The starting design is a 64-residue minibinder that rests two helices against a DsrE family protein from Listeria. All structures and binding outcomes here are computed, not measured.

Target: MNILLHINDAERFPMLRSNIKNLTKAEFDGTITVVANGGAVKKYYEEDERKFLEAFAERVEFIACCNSLAANHLYAEDLPPMIEIVPNGILEVVERQAEGYGYIKV

Starting design: SAAQREATRMLEEALKKGELDLMSNLAEMMQKTAKRYGIPEDSKFGKVLQKGLEVLEAARKAAQ

On the binder's first helix, Glu6, Ala7 and Met10 gather around Pro87 in a target loop. On the second, Asp21, Leu22 and Asn25 meet the target between Cys66 and Ala76, Leu26 and Met29 also touch Pro87, and Arg36 forms a salt bridge with target Glu84. Each variant makes replacements in the template, the best binder so far.

Is binding impaired by D21Y with N25Q?

Result: Yes, predicted binding is severely impaired. Binder Asp21 hydrogen-bonds to target His73 and Tyr75, and binder Asn25 to the target backbone at Leu74 and Ala76. The variant has no reliable placement. Longer side chains may upset these bonds, though neither replacement can be blamed alone.

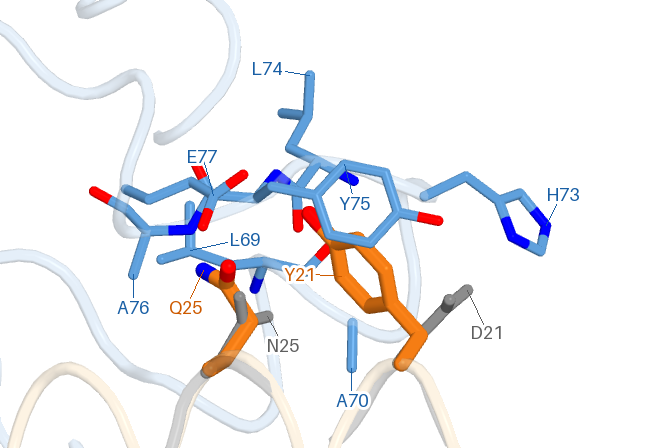
D21Y and N25Q overlaid on the template's pose near target His73, Leu74, Tyr75 and Ala76, with old side chains gray, new ones orange and target residues blue. Here and below, any dashes link polar atoms that lie close in one sampled model; the text goes by what most predictions agree on, which may be fewer bonds.

Is A7S with R36E an upgrade?

Result: No, a predicted downgrade. Binder Ala7 sits against target Pro87, which serine only grazes. Reversing the charge at binder position 36 removes the salt bridge to target Glu84. Either loss could matter.

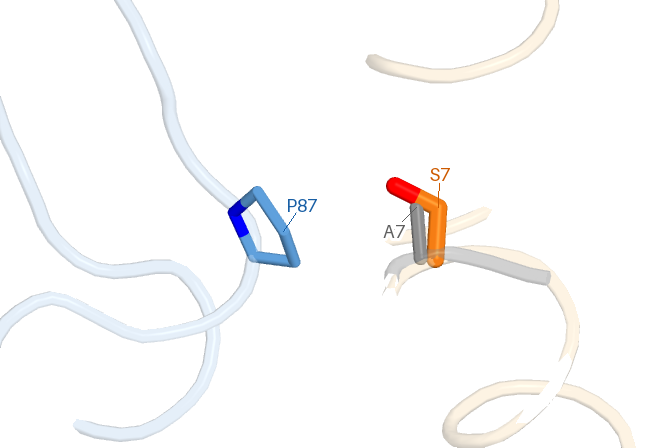
A7S beside target Pro87.

Is E6Q with L22V harmful or helpful?

Result: Very harmful, the prediction suggests. Binder Glu6 hydrogen-bonds to target Asn88, while binder Leu22 covers target Cys66, Asn67 and Ala70. The variant finds no dependable fit, perhaps through the lost charge, valine's shorter reach, or both.

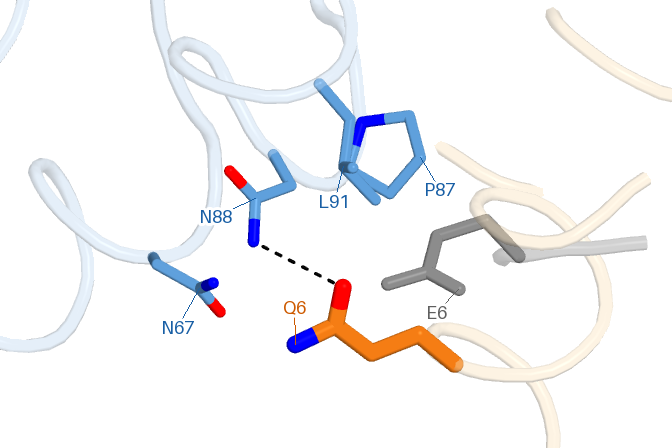
E6Q among target Pro87, Asn88 and Leu91.

Does M10F improve binding, or is it a liability?

Result: It's a major liability in the model. Binder Met10 lies against target Pro87, and with phenylalanine the docking becomes uncertain. A rigid ring may not fit where a flexible chain does.

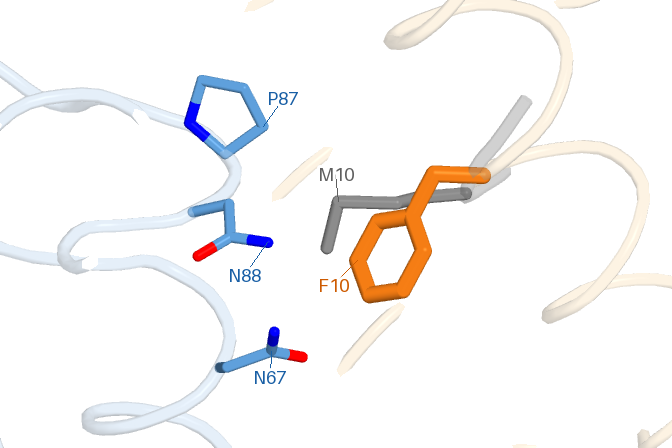
M10F overlaid on the template's pose near target Asn67, Pro87 and Asn88.

Is binding impaired by K32D?

Result: Yes, it is expected to suffer badly. Binder Lys32 only brushes target Ile85, so its contacts don't explain why the variant cannot be placed reliably. Repulsion between the new aspartate and target Glu84 is one possibility.

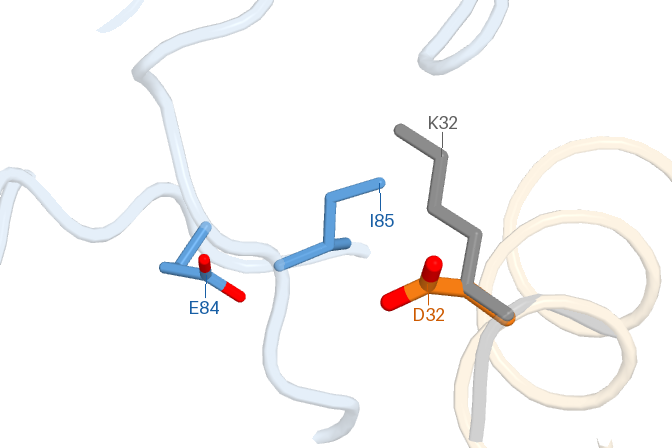
K32D overlaid on the template's pose near target Glu84 and Ile85.

Is L22Y an upgrade?

Result: No, a steep downgrade in predicted binding. Binder Leu22 nestles against the target helix at Cys66, Asn67 and Ala70. Tyrosine leaves no convincing arrangement, possibly because its ring is too bulky there.

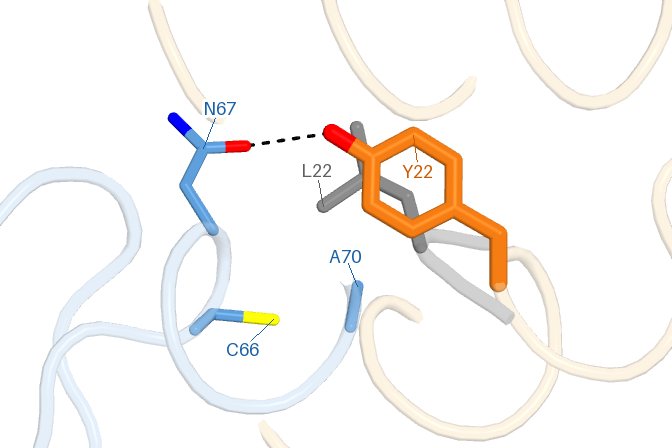
L22Y beside target Cys66, Asn67 and Ala70.

Is E28D harmful or helpful?

Result: Harmful, as modelled. Binder Glu28 touches target Ala76 and Glu77, whereas the shorter aspartate keeps only Ala76. Retreating from a like charge sounds useful, but the lost packing may count for more.

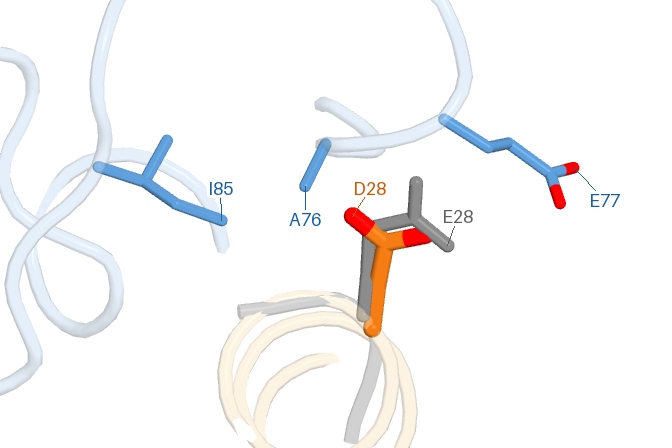
E28D near target Ala76, Glu77 and Ile85.

Does M29W improve binding, or is it a liability?

Result: It's a predicted liability. Binder Met29 contacts target Ile85 and Pro87, while tryptophan meets Val86 and Pro87. The binder shifts, perhaps to accommodate the double ring, and its Asp21 loses the hydrogen bond to target His73.

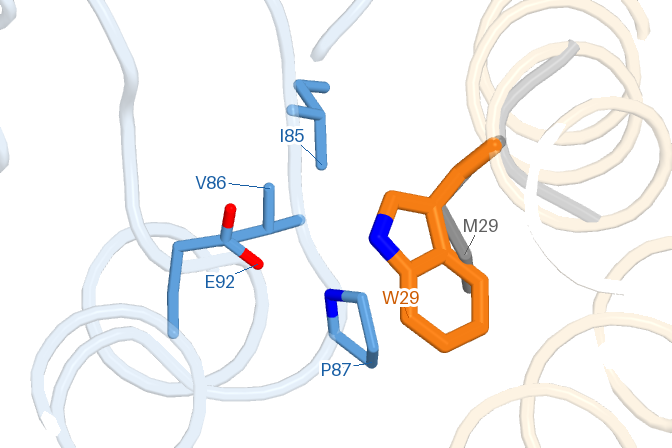
M29W near target Ile85, Val86 and Pro87, with the old binder overlaid on the new pose.

Is binding impaired by N25M?

Result: Yes, computed binding is greatly impaired. The amide of binder Asn25 bonds to the target backbone at Leu74 and Ala76, a role methionine cannot fill. That probably explains why no trustworthy pose emerges.

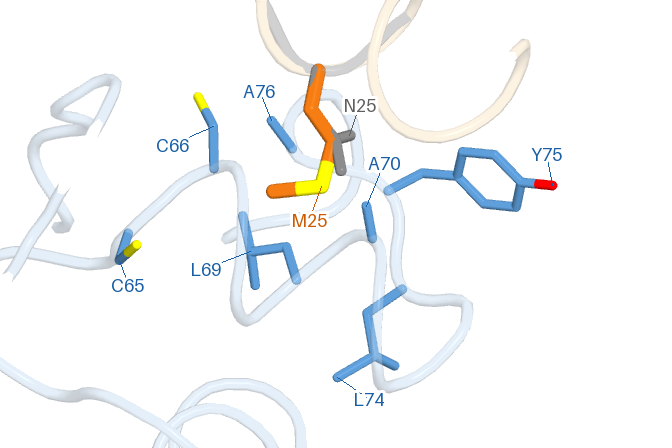
N25M overlaid on the template's pose near target Cys66, Leu74 and Ala76.

Is A2P with D21I an upgrade?

Result: Yes, a large predicted upgrade. Binder Pro2 rests against target Glu95, which alanine hardly reaches. Binder Ile21 gives up aspartate's hydrogen bonds but lies against target Ala70, His73 and Tyr75, whose methyl group and rings plausibly suit a nonpolar partner. Elsewhere, binder Met10 gains contact with target Asn67, and binder Glu28 with target Ile85. The credit cannot be divided, and both replacements enter the template.

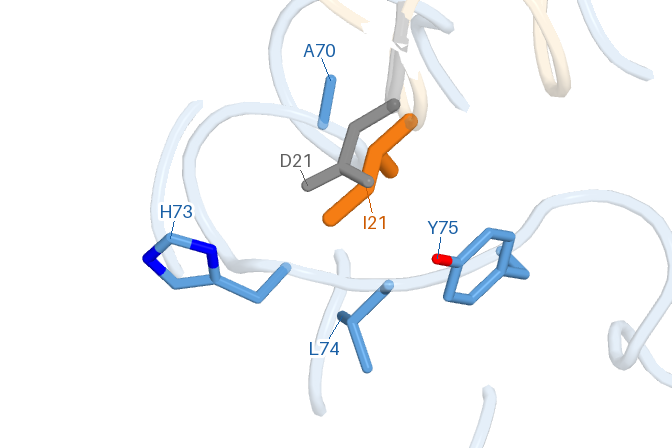
D21I among target Ala70, His73 and Tyr75.

Is M29Y harmful or helpful?

Result: Helpful, according to the prediction. In this template, binder Met29 touches target Cys66, Ile85, Val86 and Pro87. Tyrosine keeps all but Cys66, which binder Leu26 also loses. Its flat ring may fit the target's strand and adjoining proline more snugly. M29Y joins the template.

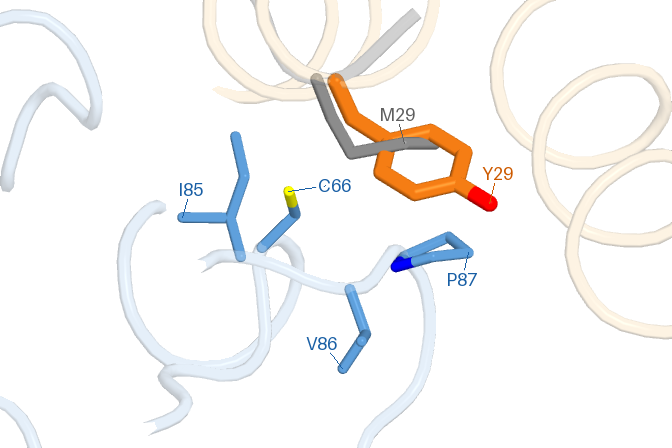
M29Y beside target Cys66, Ile85, Val86 and Pro87.

Does L26F improve binding, or is it a liability?

Result: It's a serious liability for modelled binding. Binder Leu26 leans on target Pro87, and the variant has no clear docking position. Phenylalanine may overcrowd a spot already surrounded by binder side chains.

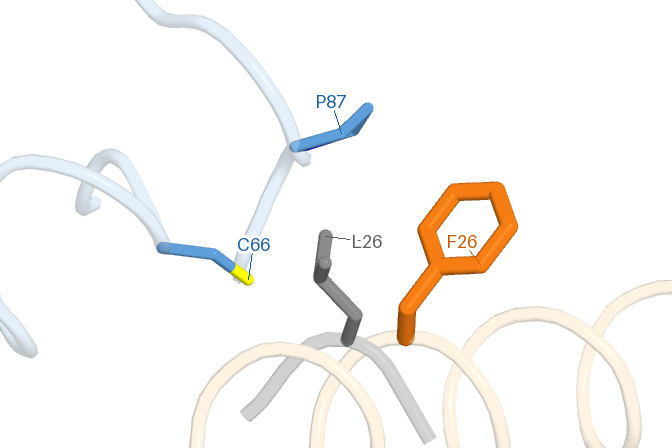
L26F overlaid on the template's pose near target Cys66 and Pro87.

Is binding impaired by E6N with S24D?

Result: Yes, it is predicted to weaken. Binder Asn6 still touches target Leu91 but lacks glutamate's hydrogen bond to target Asn88. Binder Asp24 keeps serine's contact with target Tyr75 while bringing a negative charge close to target Glu77. Both changes may contribute.

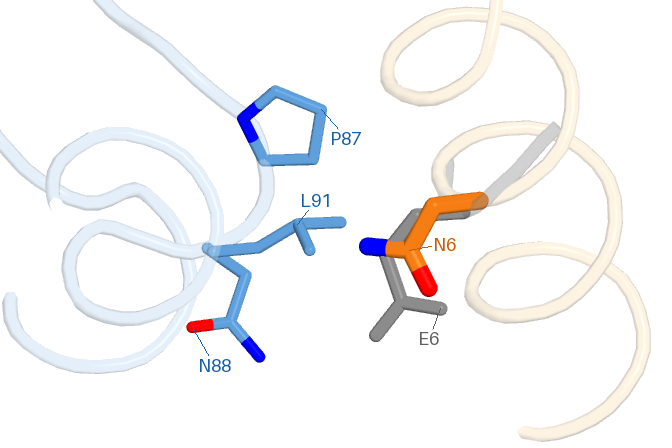
E6N near target Pro87, Asn88 and Leu91.

Is A3S with Q31E an upgrade?

Result: No, more of a sidegrade in the model. Binder Ser3 keeps alanine's contact with target Pro87 and adds hydrogen bonds to target Glu95, while binder position 31 has no lasting contact either way. The new bonds may merely replace bonds to water. Neither replacement is kept.

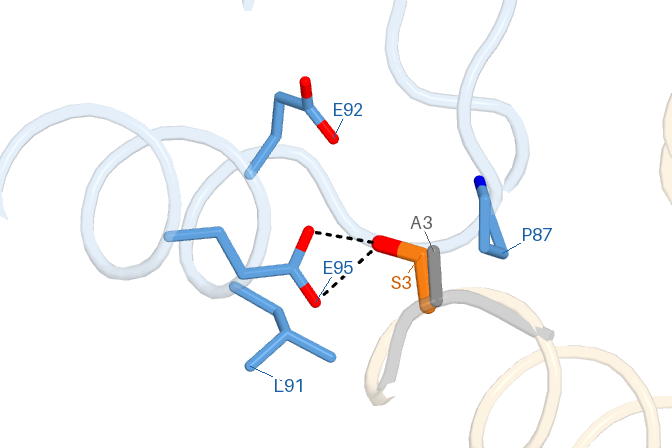
A3S near target Pro87, Leu91 and Glu95.

Is Y29F harmful or helpful?

Result: Very harmful to predicted binding. Binder Tyr29 lies along target Ile85, Val86 and Pro87, and removing just its hydroxyl leaves the pose in doubt. No hydrogen bond from that hydroxyl to the target is seen, so the contacts don't explain the drop.

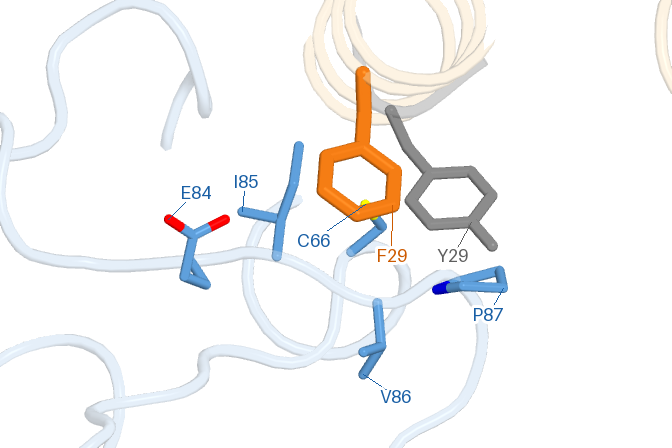
Y29F overlaid on the template's pose near target Glu84, Ile85, Val86 and Pro87.

Does E6R with Y29W improve binding, or is it a liability?

Result: It's a liability, as computed. Binder Arg6 trades the hydrogen bond to target Asn88 for a salt bridge with target Glu95, which loses its contact with binder Pro2. Binder Trp29 keeps tyrosine's partners, but the binder's Met10 and Glu28 lose touch with target Asn67 and Ala76, respectively. Either larger side chain might disturb the surrounding fit.

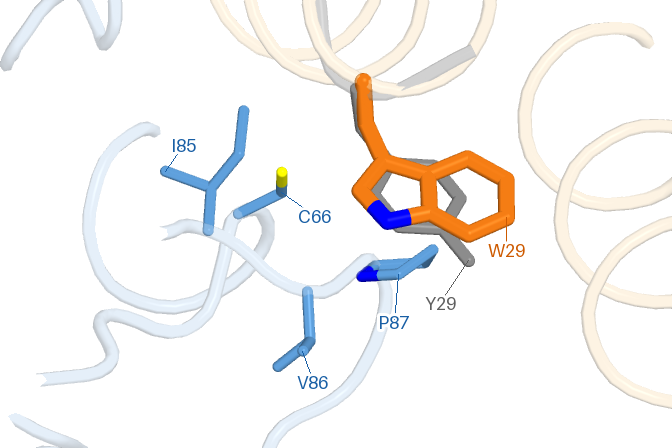
Y29W beside target Ile85, Val86 and Pro87.

Is binding impaired by A7H with M10F?

Result: Yes, expected binding falls sharply. Binder Ala7 and Met10 both touch target Pro87, and enlarging them leaves no credible placement. M10F alone is very damaging in the starting design, so it may suffice here, and histidine's effect is unknown.

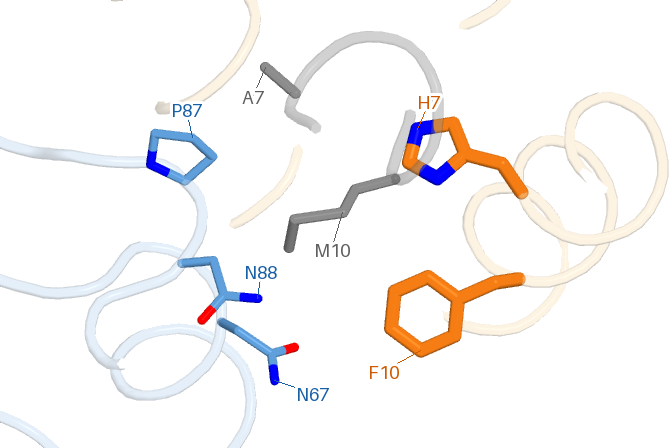
A7H and M10F overlaid on the template's pose near target Asn67, Pro87 and Asn88.

The best design overall carries A2P, D21I and M29Y. It is predicted to bind far better than the start, with a confidently modelled interface.

Final design: SPAQREATRMLEEALKKGELILMSNLAEYMQKTAKRYGIPEDSKFGKVLQKGLEVLEAARKAAQ

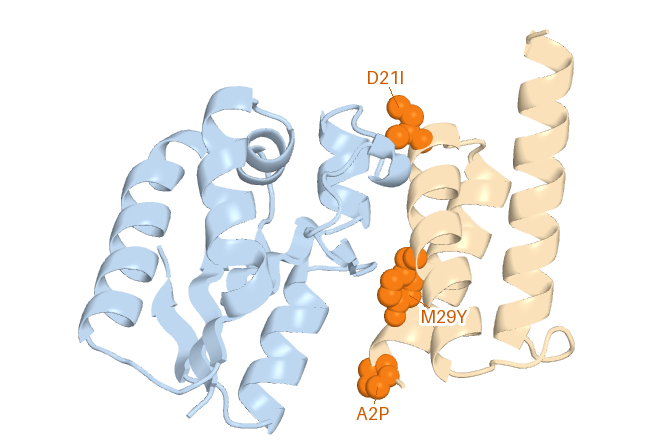
The final complex, with the target pale blue, the binder pale orange and the side chains from A2P, D21I and M29Y as orange spheres.

The predictions favor a close, mostly nonpolar fit around target Pro87, supplied by binder Ala3, Ala7, Met10, Leu26 and Tyr29. Positions 10 and 26 do much better with their aliphatic chains than with phenylalanine. Position 29 prefers tyrosine specifically, over methionine, phenylalanine and tryptophan.

Along the target from Cys66 to Ala76, they favor leucine at binder position 22, the backbone-bonding amide of Asn25, and nonpolar Ile21, whose benefit is seen only together with Pro2. Long charged side chains complete the interface: binder Glu6, Glu28 and Arg36 reach target Asn88, Glu77 and Glu84, respectively.

The predictions argue against rings at binder positions 10, 22 and 26, a nonpolar chain at 25 and a shorter one at 28. They also caution against new negative charges near target Glu77 and Glu84, although only K32D tests that on its own.